# Tuning a helical minibinder against an ECF sigma factor

The starting design is a 67-residue minibinder that lays its first and third helices against a bacterial RNA polymerase sigma-70 factor of the ECF subfamily.

Target: MAEDRRRHCDALLREHRRIVFKVAAVYARNADDRQDLAQDIALQVWRSFASYDPARPFATWMYRVALNVGLSHARRERERPAMVGADMLDAMEGGTPIAEPDERLLQLARAIEGLEPLERALALLYLDELPYAEIAAVLGLSETNVGTRIARLKQRLRRRMEAHHGT

Starting binder: DDLFDRAFDRARKANRIYRDHGRPAARRYIREVLRDLERRARRSGGSRDDRDALPFLPAFFRIFIAA

In silico complex, binder last:
């Protein structure tokens, strides 16, 4: 029973390991943090597997677990400029941007970092093609609210780019 | 259908390719998408907003696709 559960969890985690890396990429501040966050997510999925209801989609449950870890991580790090800080650390460690930083690339990176943690989660789930009902379940929203928020997310990204160009 | 709507649609397909064929295939698809969007933005004299947004799409794909 316990050994069978462990084998089952390992198989599902391996099959869906993309979720670990994608959530870590969205919430981590740099490459080292991404590796640590990915390990924390995988560990929490394993620890929480006993609570997984097999009648429900595994990817949806796993996203919920992973996003809880990622959101908690983001809250602990509070307002660090993750993308800018990562570029600075890479430069200090001997990894530099191959080309001069483009002001527009820095503006977009700041705009994406300025997205609320919920907006980042929404974009990730939508782009991974989860049905709106599953996105709603993961985020605690109605399906109608999911659709409205996706439309607003796209408009917000456009506006943030335009504001940076206009400033 | 503006540049960001196209980018979102292509990102969904890139994620599908990633699931079915792995990361190298998804990265090849993303490069093809970026080339196509660049040609479209330049060929018609596309809007200033589209041309200004084009250089940011690699970061968009990197962040939301992990590719």
């Amino acid at each position: 029973m316990a050994e069978d559960r462990r084998r089952h969890c390992d198989a599902l985690l391996r099959e869906h390991r993309r979720i670990v890396f994608k959530v870590a990429a969205v919430y981590a501040r740099n490459a080292d943090d991404r590796q640590d966050l990915a390990q924390d997510i995988a560990l929490q999925v394993w620890r929480s597997f006993a609570s997984y209801d097999p009648a429900r989609p595994f990817a949806t449950w796993m996203y919920r677990v992973a996003l809880n870890v990622g959101l908690s991580h983001a809250r602990r790090e509070r307002e660090r400029p993750a993308m800018v800080g990562a570029d600075m650390l890479d430069a200090m460690e001997g990894g530099t941007p191959i080309a001069e930083p483009d002001e527009r690339l820095l503006q977009l990176a700041r705009a994406i970092e300025g997205l609320e943690p919920l907006e980042r989660a929404l974009a990730l789930l939508y782009l991974d093609e989860l049905p709106y009902a599953e996105i709603a379940a993961v985020l605690g929203l109605s399906e109608t609210n999911v659709g409205t928020r996706i439309a607003r997310l796209k408009q917000r990204l456009r506006r943030r780019m335009e504001a940076h160009h206009g400033t | 259908d503006d540049l960001f709507d196209r980018a979102f649609d292509r990102a969904r397909k890139a994620n599908r390719i990633y699931r079915d064929h792995g990361r190298p295939a998804a990265r090849r698809y993303i490069r093809e998408v970026l080339r196509d969007l660049e040609r479209r933005a330049r060929r018609s004299g596309g809007s200033r907003d589209d041309r200004d947004a084009l250089p940011f799409l690699p970061a968009f794909f990197r962040i939301f696709i992990a590719a």

On binder helix 1, F8 rests against target Y126, L127, K154 and L157, while R16 and R19 pair with the acidic patch at target D128 and E129. Helix 3 covers a nonpolar surface that includes target L105, L108 and I112. All structures here are modeled, so every effect on binding is a prediction rather than a measurement.

Each candidate is built on the template, the best design so far. Residues belong to the binder unless labeled as the target's.

## 1. Y18E, A53E, F56V

Y18 lies against target R18, A53 grazes target M161, and F56 covers target R104, L105, L108 and M161. Predicted affinity is about unchanged, and the template stays. E18 forms a salt bridge with target K22, perhaps offsetting the packing that the small V56 gives up.

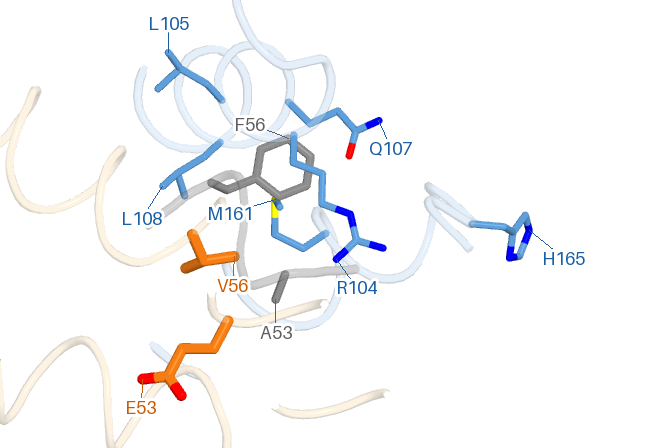
F56V and A53E near target L108 and M161, with old side chains gray, new ones orange and target residues blue. Dashes in these pictures mark polar contacts in a single prediction; only those that persist from model to model count as bonds in the text.

## 2. F4V, A59V

F4 contacts target R158 and M161, while A59 just reaches target L108. Predicted affinity increases greatly, making this the template. In a shifted pose, V4 meets target K154, L157 and R158, V59 meets target L105 and A109, and F60 gains target L127. Trimming one helix while enlarging the other may seat both better.

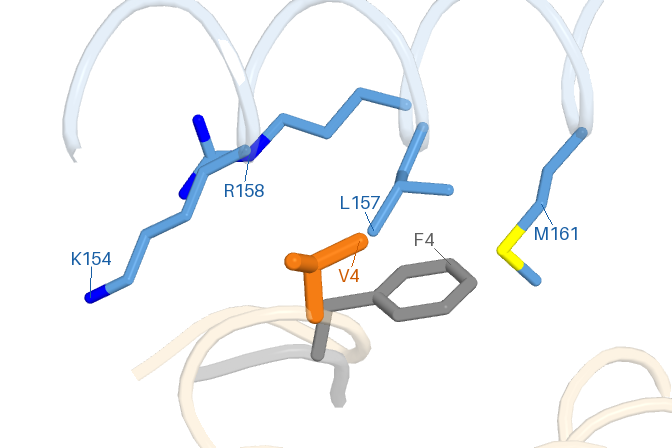
F4V beside target K154, L157, R158 and M161.

## 3. R19D, D52H

R19 forms salt bridges with target D128 and E129; D52 hydrogen-bonds to target H165. The candidate underperforms in silico. D19 pairs with target R18 but brings negative charge close to target D128, probably a poor exchange, and H52 lacks the old hydrogen bond.

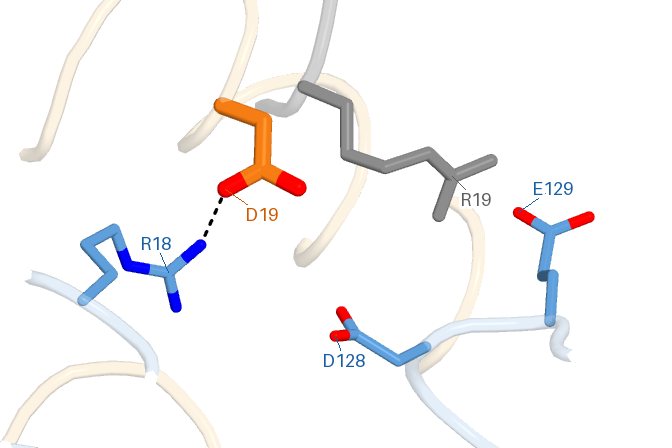
R19D among target R18, D128 and E129.

## 4. A11I, D52Q, I65M, A67V

A11 touches target L127, D52 bonds to target H165, I65 brushes target K22, and A67 has no steady partner. The result is expected to be a stronger binder and becomes the template. I11 offers target L127 a larger nonpolar side chain, and both N15 and the M65 backbone hydrogen-bond to target R18. These changes may help, though no mutation is isolated.

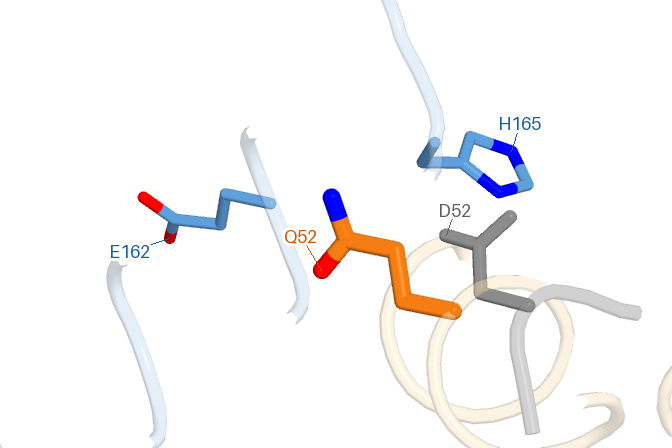
D52Q near target E162 and H165.

## 5. R12K, N15S, Y18F, F56L

R12 and N15 hydrogen-bond to the target backbone at Y126 and L127, respectively. Y18 touches target R18, and F56 touches target A111, M161 and H164. Together the mutations are predicted to destabilize the complex severely. K12 and S15 bond to side chains instead, and R19 loses its salt bridges, suggesting that helix 1's polar network depends on precise geometry.

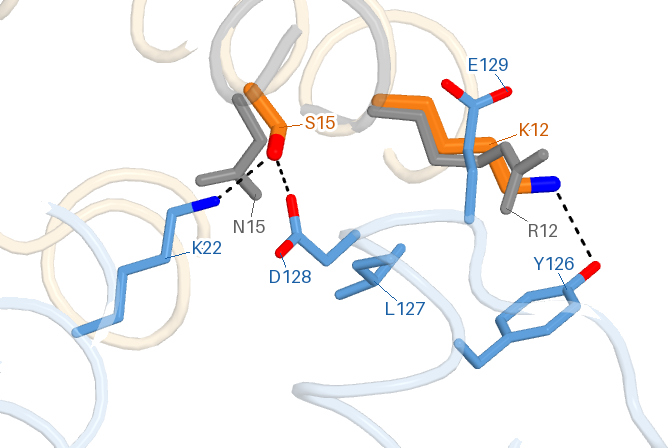
R12K and N15S near target K22 and Y126 to E129, with the old binder laid onto the new pose.

## 6. R16T, I63L, F64A

R16 pairs with target E129, I63 touches target L108, and F64 nestles against target A123, L124 and L127. By the model, this candidate is far less likely to bind. No reliable pose emerges, but losing a salt bridge and a large aromatic ring together is a plausible cause.

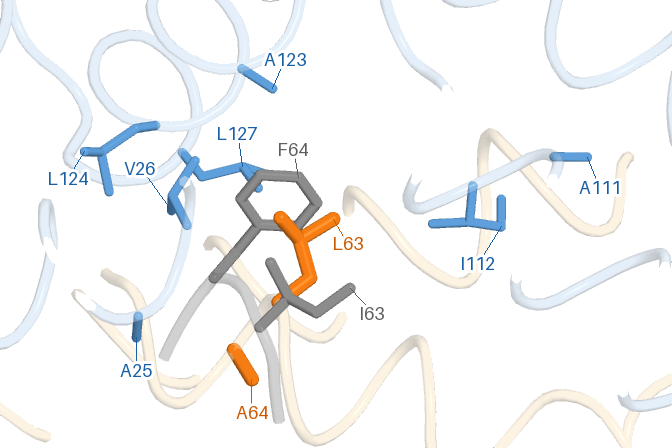
I63L and F64A near target I112, A123 and L127.

## 7. F56I, I63H, A66R

F56 contacts target A111, M161 and H164, I63 contacts target L108, and A66 skims target R18, F21 and K22. The candidate outperforms the template in silico and replaces it. I56 keeps target M161, while H63 lies against target A109 and I112 and hydrogen-bonds to target E113. R66 bonds to the backbone of target A25. These polar links may outweigh repulsion between R66 and target R120.

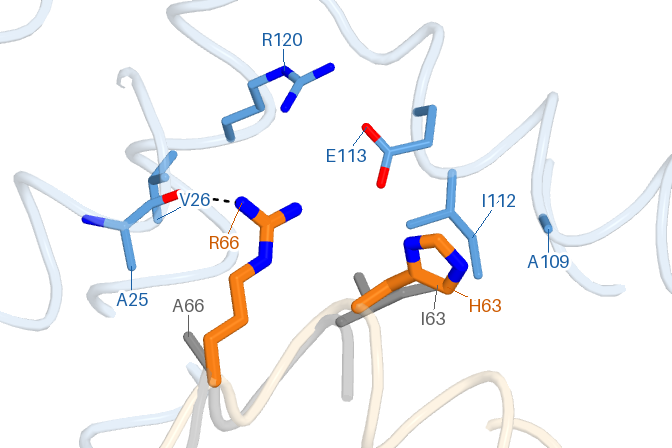
I63H and A66R near target A25, E113 and R120, with the old binder laid onto the new pose.

## 8. P58Q, R62N

Neither P58 nor R62, both on helix 3, has a steady partner. Predicted affinity decreases. N62 reaches target D87 and A91, but the binder shifts, breaking the H63 bond to target E113 and parting F64 from target L115. The cost may therefore be indirect.

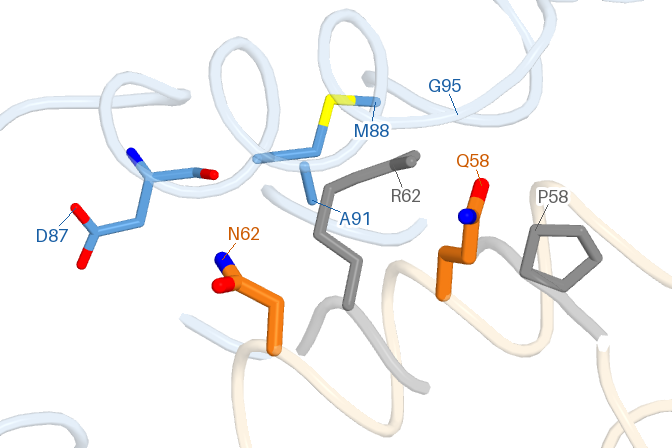
R62N and P58Q near target D87, M88 and A91.

## 9. R48E, P58Q, F60L

R48 and P58 make no lasting contact, whereas F60 spans target L108, L157 and M161. A weaker binder is expected. L60 settles against target I112 alone, and the H63 hydrogen bond again disappears. Leucine may be too small to cover the ring's site.

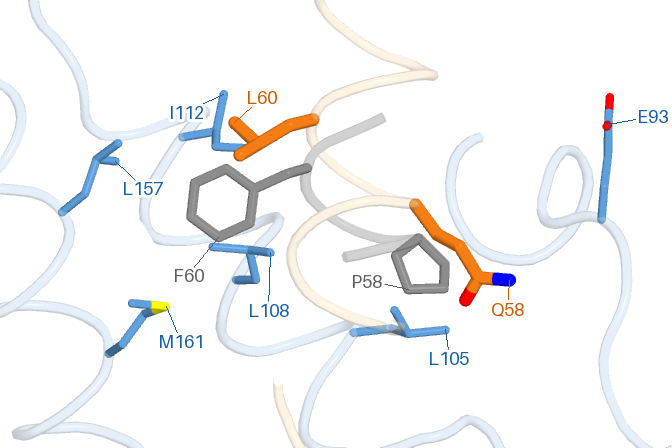
F60L and P58Q near target L105, L108, I112 and L157.

## 10. N15S, P58Q

N15 hydrogen-bonds to target K22 and the backbone of target L127; P58 has no regular partner. Predicted affinity decreases sharply. S15 keeps the backbone bond but misses target K22, and R19 releases the backbone of target D128. P58Q accompanies milder losses in candidates 8 and 9, so suspicion falls on serine, which is shorter than asparagine.

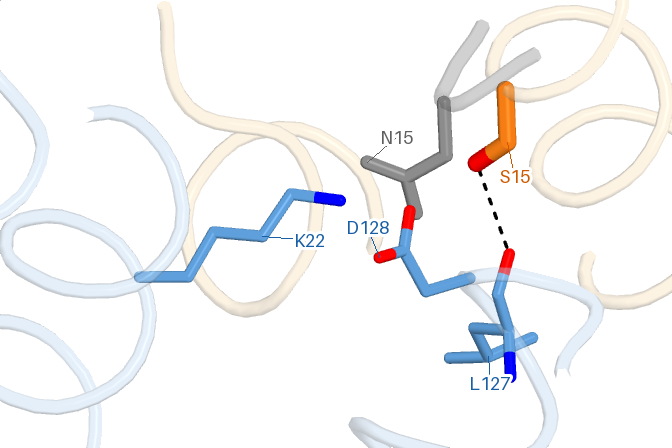
N15S beside target K22, L127 and D128.

## 11. F8M, R12K, R16H, V59A

F8 sits among target Y126, L127, K154 and L157, and R12 bonds to the target backbone. R16 pairs with target E129, while V59 touches target L108 and A109. This combination underperforms badly in silico. M8 loses target Y126 and L157, K12 the backbone bond, H16 the salt bridge, and A59 its close packing. The losses probably accumulate.

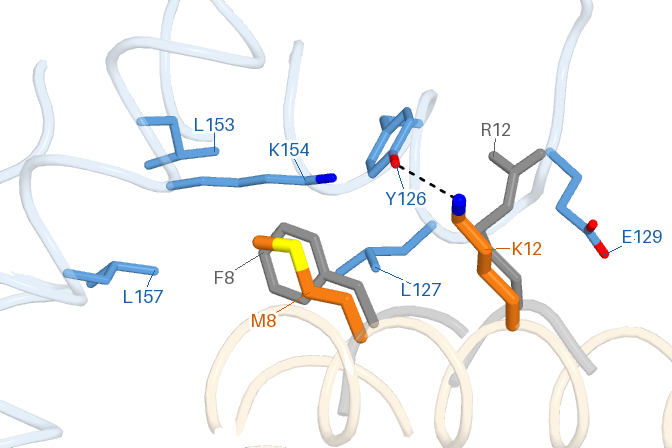
F8M and R12K near target Y126, L127, E129 and K154.

## 12. D2E, V4D, R12M, P55F

D2 pairs with target R158, V4 touches target K154, L157 and R158, R12 bonds to target Y126, and P55 meets target L105. Binding becomes much less likely by the model, which finds no dependable pose. Aspartate may be poorly tolerated against target L157, and methionine cannot replace arginine's side-chain hydrogen bond.

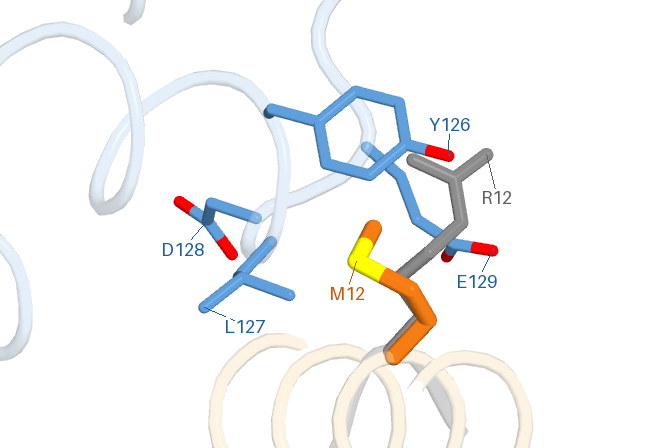
R12M near target Y126 to E129, with the variant laid onto the template's pose.

## 13. L3P, N15S, P55I

L3 grazes target M161, N15 links target K22 and L127, and P55 rests on target L105. The candidate is expected to be a far weaker binder. I55 adds target R104, but S15, bonding to target K22 and D128, loses the backbone of target L127. Serine again seems unable to hold both original partners, and proline may also disturb the start of helix 1.

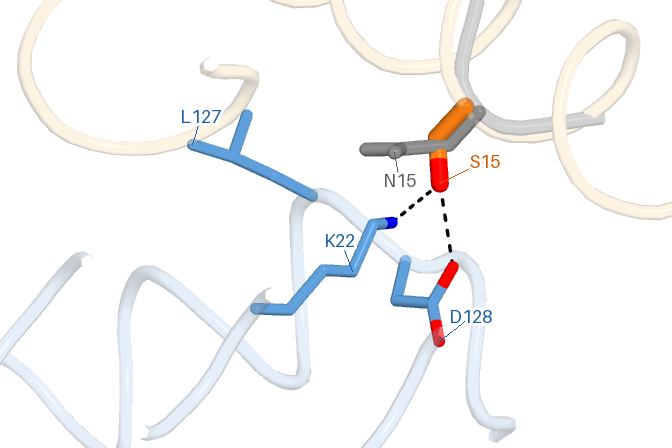
N15S with target K22, L127 and D128.

## 14. L3H, Y18N, R19D, Q52N

L3 brushes target M161, Y18 touches target R18, R19 pairs with target D128 and E129, and Q52 now lacks a partner. The predicted complex is strongly destabilized. D19 pairs with target R18 and K22, while N15 loses target K22. As in candidate 3, placing an acid beside target D128 probably costs more than the new pairing returns.

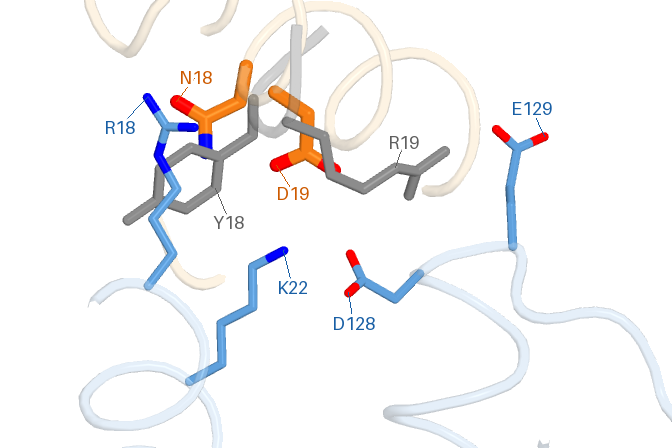
R19D and Y18N among target R18, K22, D128 and E129.

## 15. P58Q, F60L, R62N

Of these residues, only F60 steadily engages the target, at L108, L157 and M161. Predicted affinity decreases. L60 again moves to target I112, N62 meets target M92, and H63 loses target E113. The resemblance to candidates 8 and 9 suggests a less well seated helix 3.

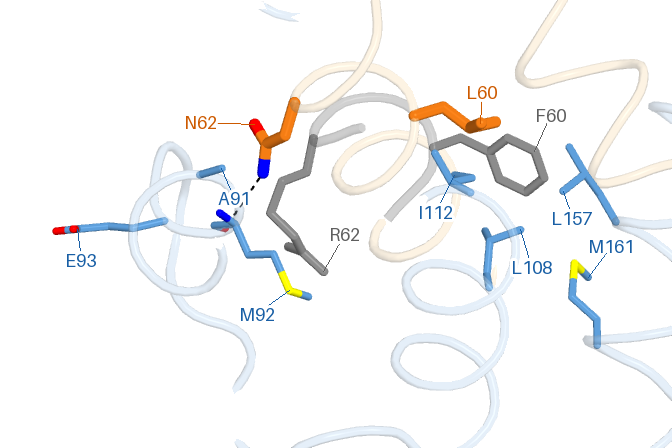
F60L and R62N near target M92, L108, I112 and M161.

## 16. F8H, R16H

F8 lies against target Y126, L127, K154 and L157, and R16 forms a salt bridge with target E129. The candidate underperforms greatly in silico, with no trustworthy pose. Histidine is probably too polar for the first site and too short and weakly charged for the second.

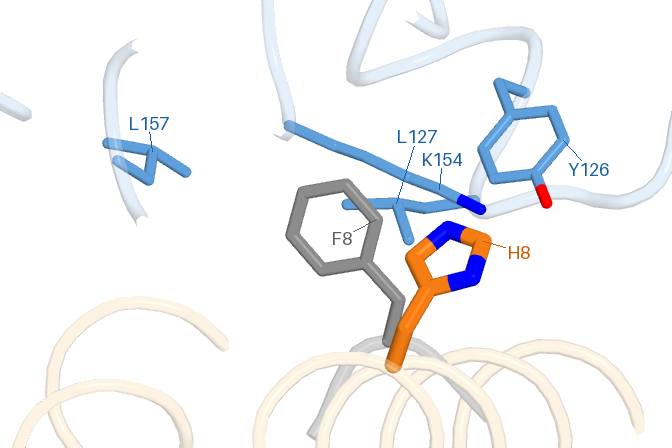
F8H near target Y126, L127, K154 and L157, with the variant laid onto the template's pose.

## The final design and what the target wants

Candidate 7 is the best overall, with predicted affinity far above the starting design's. It carries F4V, A11I, D52Q, F56I, A59V, I63H, I65M, A66R and A67V.

Final binder: DDLVDRAFDRIRKANRIYRDHGRPAARRYIREVLRDLERRARRSGGSRDDRQALPILPVFFRHFMRV

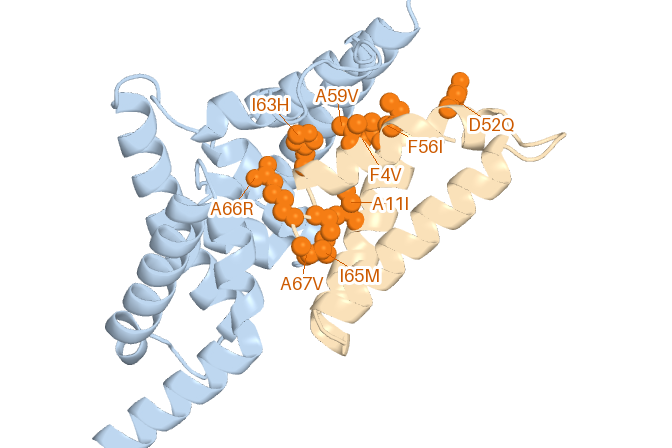
The final complex, with the target pale blue, the binder pale orange and side chains that differ from the start as orange spheres.

On helix 1, the predictions favor nonpolar V4, F8 and I11 along target L157 and L127, followed by a polar network: R12 and N15 bond to the target backbone, while R16 and R19 meet its acidic patch. Near the N-terminus, acidic D2 and D5 complement target R158.

On helix 3, they favor valine at 59, aromatic rings at 60 and 64, and a histidine at 63 that reaches target E113. Most of these preferences are inferred from combined mutations. The models argue against serine at 15, aspartate at 19, replacing R12 or R16, and shrinking F8, F60 or F64. Changes at seemingly idle positions 58 and 62 also warrant caution, since they can shift the modeled pose.